# Side-chain changes in a minibinder against a Rap1a domain protein

The starting design is a helical minibinder of 84 residues. Its target is a Rap1a immunity protein domain-containing protein from Colwelliaceae, or possibly one domain of it.

Target sequence: MKSPFTKALSFIIALGLSLSAYADTRIEQVWSCTLNDGKSMDDVKALNHKWVKYVNKAVKGGDIQSYVATAIVGKMAVFIFVDSFPNMGSWTAKEAAMDAEEGKKLNEAFDEIAECQSNSLYSVEES

Starting binder sequence: GIDEIVAEIESLIEAARSPRLTLEQQLAAFGFAAEQLEERFNAAREEAGNGPEAKAIKKELKRKRKVLQKEIFGSAAAVYLQLQ

A model of the two together, with the target as the first chain:
């Protein structure tokens, strides 16, 4: 008995099941951003620290980390956020937390200090 | 004009939100809307040059990109979780 599920899942199975079923996997969101005029990386770090506290309080289980990376070589005006979540459920709960009042205020504050040109989501495992 | 492009993109977004679609169909529909957004707005922006019309187009493009990114990431996360 083969359901339409089998046909619809064929094109997805090769990507999803083999990667997520067998590894100690985290979900990471990567942002590439530039500072708005008159703002500093100290502003970014201070706000990001508040964000990390908020999301760990709001998301059951916590274990959310965030890194701010600045270029040594490359596009010198670009800085990177890397937000690391224990799993996709954590990332999804963080999205819900960012829709709440405190999350919206944090997003507005981020928009005042930086503009982000890319946003990507990765399944990440140690190799 | 830009108003017509905005209306067409908004119609695609609304269609993608239909509760009748599966998660995979929603993801594909939002992806199509994002492709249409980029094609139509970039063409309109290049035709408008550097005037006030181009600035308005760029502002709307940024707004729609944010909406579509939120929908695409949410739909993709839902598909990912369904496959677990």
């Amino acid at each position: 008995m083969k359901s339409p599920f089998t046909k619809a899942l064929s094109f997805i199975i090769a990507l999803g099941l083999s990667l997520s079923a067998y590894a100690d996997t985290r979900i990471e969101q990567v942002w590439s951003c530039t500072l708005n005029d008159g703002k500093s990386m100290d502003d970014v770090k201070a706000l990001n620290h508040k964000w990390v506290k908020y999301v760990n309080k709001a998301v059951k289980g916590g274990d959310i980390q965030s890194y701010v990376a600045t270029a040594i070589v490359g596009k010198m005006a670009v800085f990177i956020f890397v937000d690391s979540f224990p799993n996709m459920g954590s990332w999804t709960a963080k999205e819900a937390a960012m829709d709440a009042e405190e999350g919206k205020k944090l997003n507005e504050a981020f928009d005042e200090i930086a503009e982000c040109q890319s946003n990507s989501l990765y399944s990440v495992e140690e190799s | 004009g830009i108003d017509e492009i905005v209306a067409e993109i908004e119609s695609l977004i609304e269609a993608a939100r239909s509760p009748r679609l599966t998660l995979e169909q929603q993801l594909a529909a939002f992806g199509f809307a994002a492709e249409q957004l980029e094609e139509r707005f970039n063409a309109a922006r290049e035709e408008a040059g550097n005037g006030p019309e181009a600035k308005a187009i760029k502002k709307e493009l940024k707004r729609k990109r944010k909406v579509l990114q939120k929908e695409i990431f949410g739909s993709a996360a839902a598909v990912y979780l369904q496959l677990q």

The binder rests its third helix against a patch of target helices and strands. Its Lys62, Lys66 and Lys70 form salt bridges with the target's Glu115, Asp111 and Asp99, respectively. Further along, binder Phe73 lies against target Trp91, Asn119, Ser120 and Leu121. Binder Ala77 meets target Met88 and Trp91, Tyr80 meets Ile27 and Met88, and Leu81 also reaches Met88.

All structures and binding effects here come from computation, not experiment. Each round makes one change to the parent, the best design up to that point, and is compared with it.

## Round 1: Ala77Pro

Q: What does proline do in place of Ala77, in the binder's third helix?

A: It is predicted to strengthen binding, and Ala77Pro enters the parent. Proline keeps alanine's contacts with target Met88 and Trp91, but the binder shifts. Binder Arg45 and Arg65 replace Lys62 in pairing with target Glu115, while Ala76 gains contact with Trp91 and Leu81 leaves Met88. Proline tends to distort helices, so the benefit may come from this repositioning.

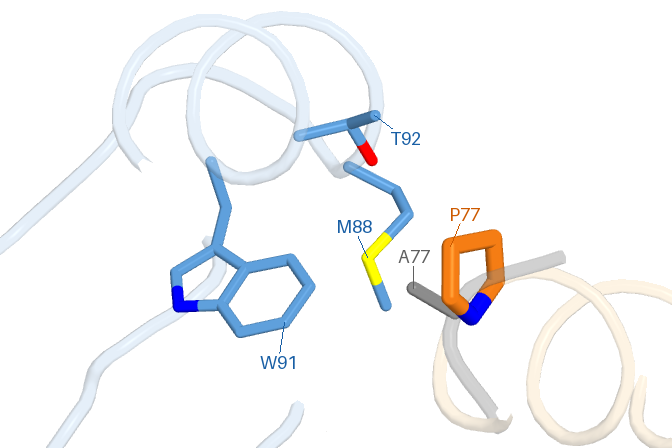
Ala77Pro beside target Met88, Trp91 and Thr92, with the old side chain gray, the new one orange and target residues blue. Dashes in these pictures mark polar contacts in a single prediction; the discussion ignores those that don't recur across predictions.

## Round 2: Phe73Leu

Q: Can leucine stand in for the binder's Phe73?

A: Phe73Leu is predicted to weaken binding greatly and is discarded. Phenylalanine spans target Trp91, Asn119, Ser120 and Leu121, whereas the leucine variant cannot be placed reliably on the target. Leucine is hydrophobic too, but probably lacks the broad, flat face this surface needs.

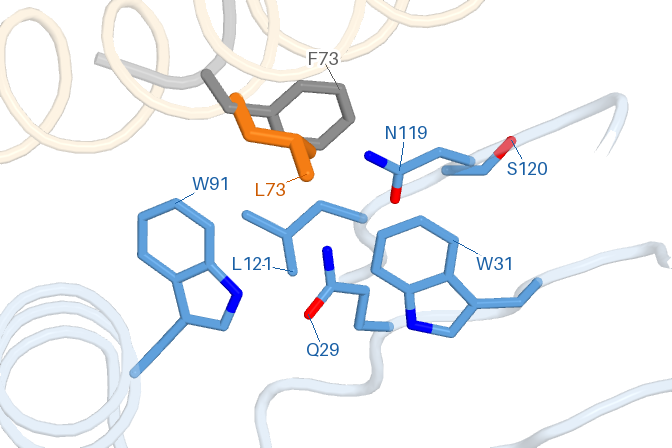
Phe73Leu among target Gln29, Trp31, Trp91, Asn119, Ser120 and Leu121.

## Round 3: Leu81Met

Q: What follows when Leu81, near the binder's C-terminus, becomes methionine?

A: Predicted binding is essentially unchanged, so leucine stays. Neither side chain keeps a consistent hold on the target in this pose, which may explain the tolerance. Elsewhere, binder Lys58 and Arg65 settle against target Glu115, and Arg65 against Gln117, without clear benefit.

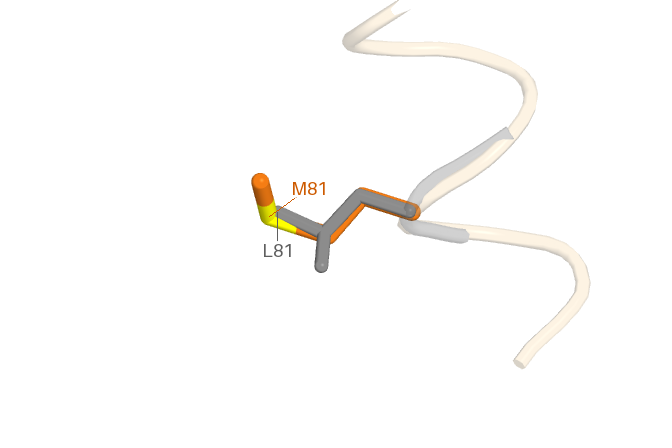
Leu81Met, with no target residue near enough to draw.

## Round 4: Phe73Met

Q: How does flexible methionine fare at binder position 73?

A: It is predicted to weaken binding sharply, and the parent keeps phenylalanine. The ring's fit against target Trp91 and the Asn119 to Leu121 strand gives way to an uncertain binding arrangement. A pliable hydrophobic chain apparently cannot replace a rigid ring here.

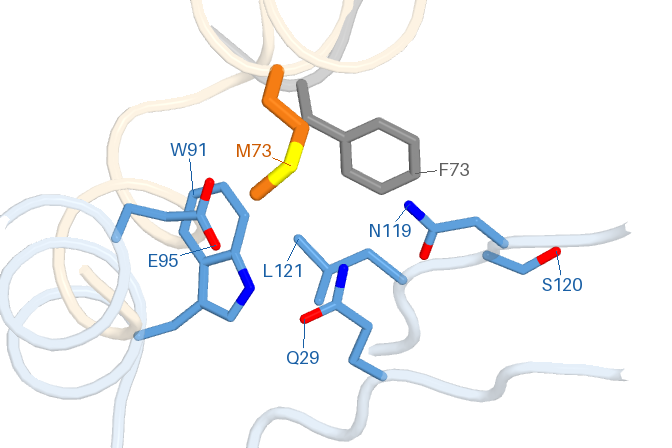
Phe73Met overlaid on the parent's pose, near target Gln29, Trp91, Glu95 and Asn119 to Leu121.

## Round 5: Gln69Met

Q: What happens if Gln69, in the binder's third helix, becomes methionine?

A: The change is predicted to weaken binding severely and is dropped. Glutamine only grazes target Trp31 and Asn119, yet methionine leaves no dependable model of the complex. Such light contact does not explain the loss, though this spot may prefer a polar group.

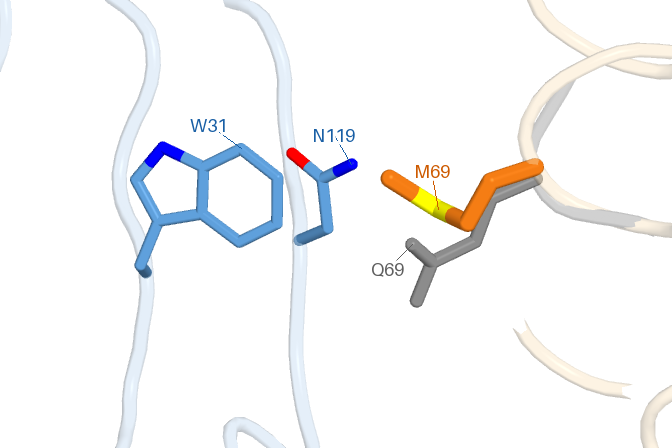
Gln69Met overlaid on the parent's pose, beside target Trp31 and Asn119.

## Round 6: Ala76Val

Q: What is the effect of enlarging binder Ala76 to valine?

A: Ala76Val is predicted to weaken binding greatly, so alanine remains. Its methyl group sits against target Trp91, and with valine the binder finds no convincing placement. Valine may crowd the tryptophan, and its branching is also less suited to a helix.

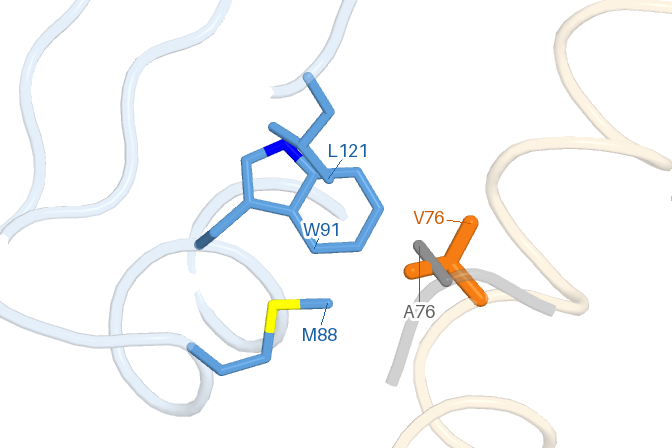
Ala76Val near target Met88, Trp91 and Leu121.

## Round 7: Phe73Glu

Q: How does an acidic side chain do at binder position 73?

A: Glutamate is predicted to weaken binding drastically and is not kept. The modelled complex becomes unreliable without the ring against target Trp91 and Leu121. Beyond losing that packing, the change would probably force a charge to shed water beside nonpolar side chains.

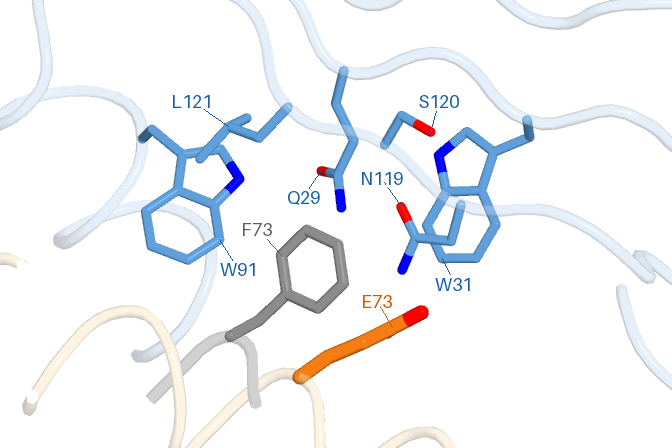
Phe73Glu overlaid on the parent's pose, among target Gln29, Trp31, Trp91 and Asn119 to Leu121.

## Round 8: Phe30Leu

Q: What comes of replacing Phe30, in the binder's second helix, with leucine?

A: This change is predicted to strengthen binding greatly and joins Pro77 in the parent. Neither residue at position 30 has lasting contact with the target, so the effect looks indirect, perhaps through repacking of the binder's helices.

The second helix engages more fully: binder Glu38 lies against target Ser118 and hydrogen-bonds to the Asn119 backbone, while Asn42 bonds to the Gln117 backbone. These gains appear to outweigh losing the salt bridge from binder Arg65 to Glu115 and the contacts of Ala76 with Trp91 and Tyr80 with Ile27.

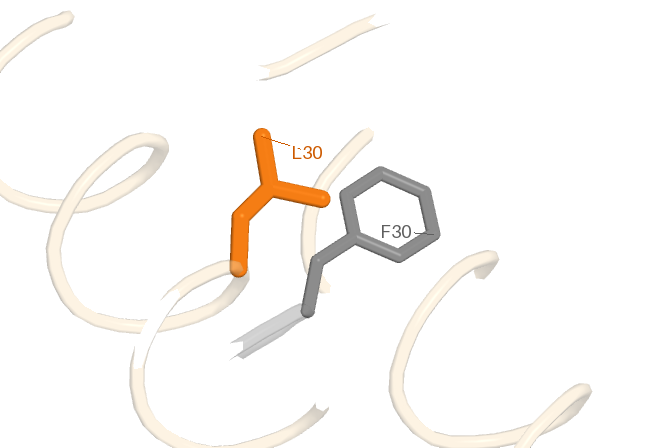
Phe30Leu with the earlier binder overlaid on the new pose and no target residue near enough to draw.

## Round 9: Gln69Glu

Q: What does exchanging binder Gln69 for glutamate do?

A: Gln69Glu is predicted to strengthen binding and is carried forward. Like glutamine, glutamate just brushes target Asn119. Binder Tyr80 regains target Ile27, while Glu38 loses its bond to the Asn119 backbone. The local contact does not explain the gain, but a preference for polar residues would fit both this and the methionine result.

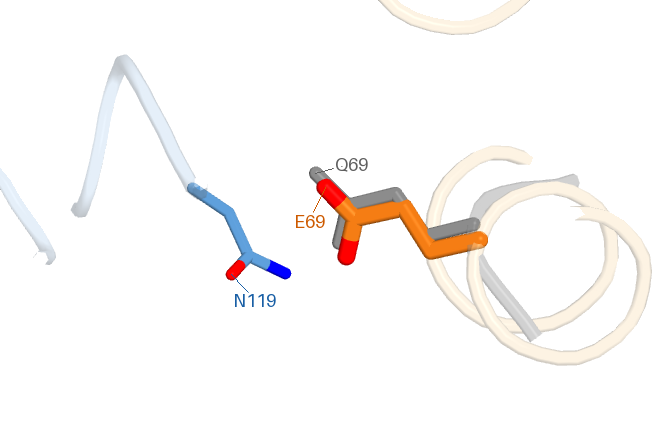
Gln69Glu beside target Asn119.

## Round 10: Gly74Arg

Q: How does the design respond to arginine in place of Gly74, in its third helix?

A: The change is predicted to weaken binding heavily, and glycine stays. Glycine makes no regular target contact, but with arginine the binder's placement becomes doubtful. Although target Glu95 and Asp99 offer negative charge nearby, there may be too little room for so long a side chain.

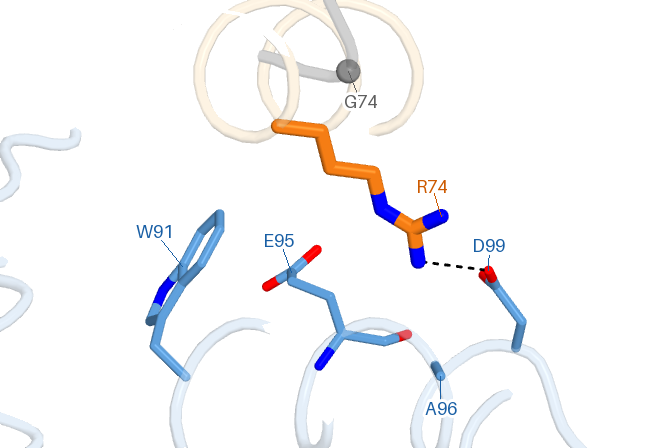
Gly74Arg near target Trp91, Glu95, Ala96 and Asp99.

## Round 11: Phe73His

Q: Can histidine's ring serve at binder position 73?

A: Histidine is predicted to weaken binding greatly and is set aside. No trustworthy pose replaces phenylalanine's fit against target Trp91 and the neighboring strand. Histidine is aromatic but smaller and more polar, so the substitutions together suggest a need for a ring that is both large and nonpolar.

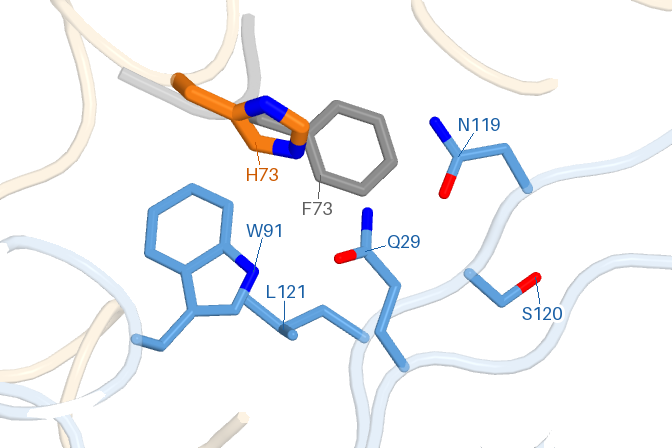
Phe73His overlaid on the parent's pose, among target Gln29, Trp91 and Asn119 to Leu121.

## Round 12: Lys70Gln

Q: What happens when binder Lys70 becomes neutral glutamine?

A: Lys70Gln is predicted to weaken binding substantially, so lysine is retained. The salt bridge to target Asp99 disappears, and glutamine finds no stable partner. Binder Lys62 also loses the salt bridges it has by now with target Asp111 and Glu115, merely resting against the latter. Lys70 may therefore help align the whole charged stretch.

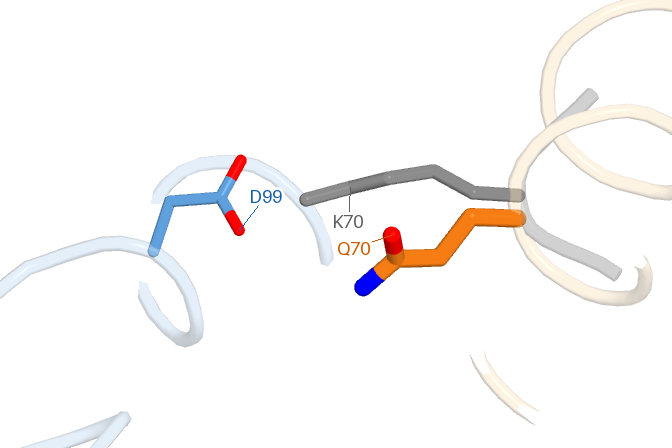
Lys70Gln beside target Asp99.

## Round 13: Pro77Ala

Q: With Leu30 and Glu69 in place, what does returning binder position 77 to alanine do?

A: The reversal is predicted to strengthen binding, and alanine rejoins the parent. Both residues touch target Met88 and Trp91, so the contacts do not explain the difference. Perhaps the intervening changes make proline's repositioning unnecessary, letting alanine's better helix geometry count. A change's value can depend on the surrounding sequence.

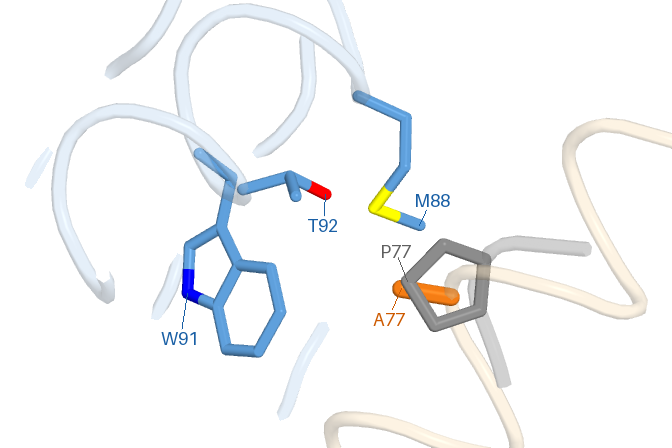
Pro77Ala beside target Met88, Trp91 and Thr92.

## Round 14: Tyr80Ile

Q: How does isoleucine compare with tyrosine at binder position 80?

A: Isoleucine is predicted to weaken binding markedly and is not adopted. In this parent, tyrosine lies against target Ile27 and Met88 and hydrogen-bonds to Ser123. Isoleucine keeps only Met88, presumably because it is shorter and has no hydroxyl.

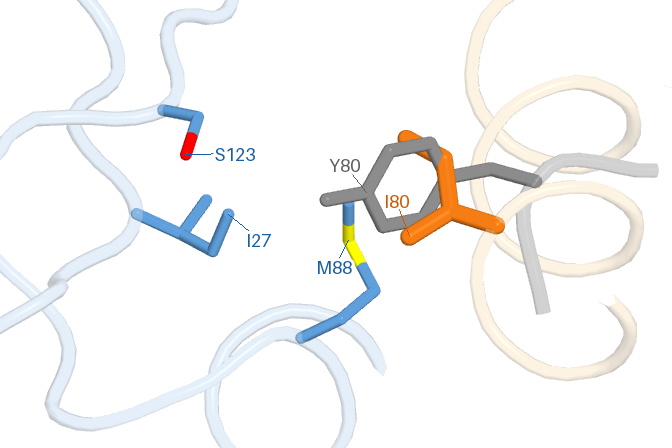
Tyr80Ile near target Ile27, Met88 and Ser123.

## Round 15: Lys62Arg

Q: What does swapping lysine for arginine at binder position 62 do?

A: Predicted binding stays about level, and the parent keeps lysine. Both form salt bridges with target Asp111 and Glu115. Arginine also lies against those residues and hydrogen-bonds to the backbone of Asp111 and Ala114. The shared positive charge seems to matter more than these extra contacts.

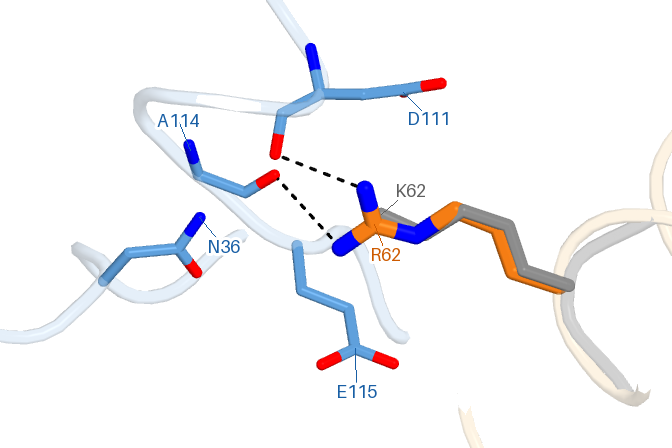
Lys62Arg near target Asn36, Asp111, Ala114 and Glu115.

## Round 16: Tyr80Leu

Q: And how does leucine fare at binder position 80?

A: Tyr80Leu is predicted to weaken binding greatly, so tyrosine remains. Leucine holds target Met88 but loses Ile27 and the hydrogen bond to Ser123. Since leucine suits helices well, the trouble it shares with isoleucine is probably the missing ring and hydroxyl, whose contributions these variants cannot separate.

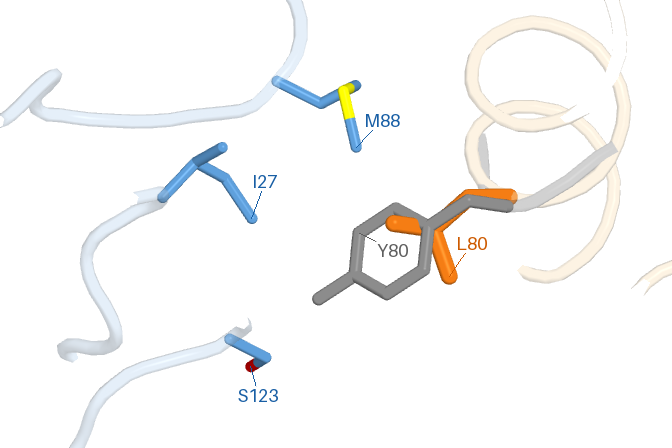
Tyr80Leu near target Ile27, Met88 and Ser123.

## Round 17: Glu38Leu

Q: What follows when Glu38, in the binder's second helix, becomes leucine?

A: The change is predicted to weaken binding, and glutamate is kept. Both side chains rest against target Ser118, but only glutamate hydrogen-bonds to it. That lost bond is the likely cost.

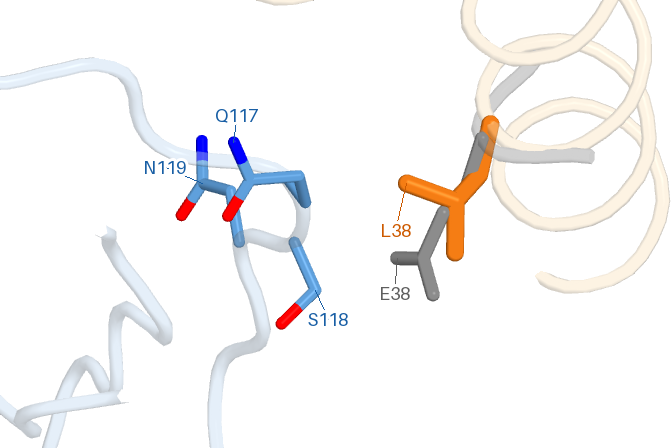
Glu38Leu beside target Gln117, Ser118 and Asn119.

## The resulting design

The best design is the parent from round 13, which differs from the start by Phe30Leu and Gln69Glu. It is predicted to bind far more strongly, with a confidently modelled interface.

Its sequence: GIDEIVAEIESLIEAARSPRLTLEQQLAALGFAAEQLEERFNAAREEAGNGPEAKAIKKELKRKRKVLEKEIFGSAAAVYLQLQ

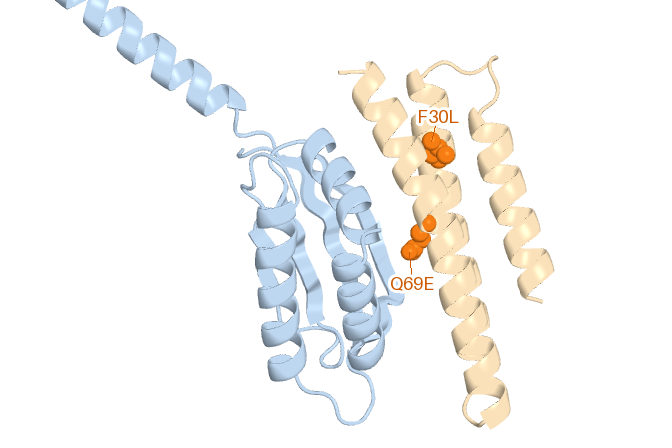
The whole complex, with the target pale blue, the binder pale orange and the changed side chains as orange spheres.

## What this target wants

The predictions favor two aromatic anchors on the binder's third helix: Phe73 against target Trp91 and Asn119 to Leu121, and Tyr80 against Ile27 and Met88 with a hydrogen bond to Ser123. Around them they favor small residues, Gly74, Ala76 and Ala77, while position 81 beside Met88 tolerated either leucine or methionine.

They also favor positive charge facing the target's acidic residues: binder Lys70 for Asp99, and lysine or arginine at 62 for Asp111 and Glu115. Binder Lys66 and Arg45, never varied, add salt bridges to Asp111 and Glu115, respectively. Along the target's strand, polar groups are preferred, with binder Glu38 bonding to Ser118, Asn42 and Arg65 to the Gln117 backbone, and Glu69 near Asn119. Leucine at binder position 30 appears to help indirectly.

The changes to avoid, by these predictions, are replacing either aromatic anchor with a smaller or aliphatic residue, adding bulk at 74 or 76, neutralizing Lys70, and making 38 or 69 hydrophobic.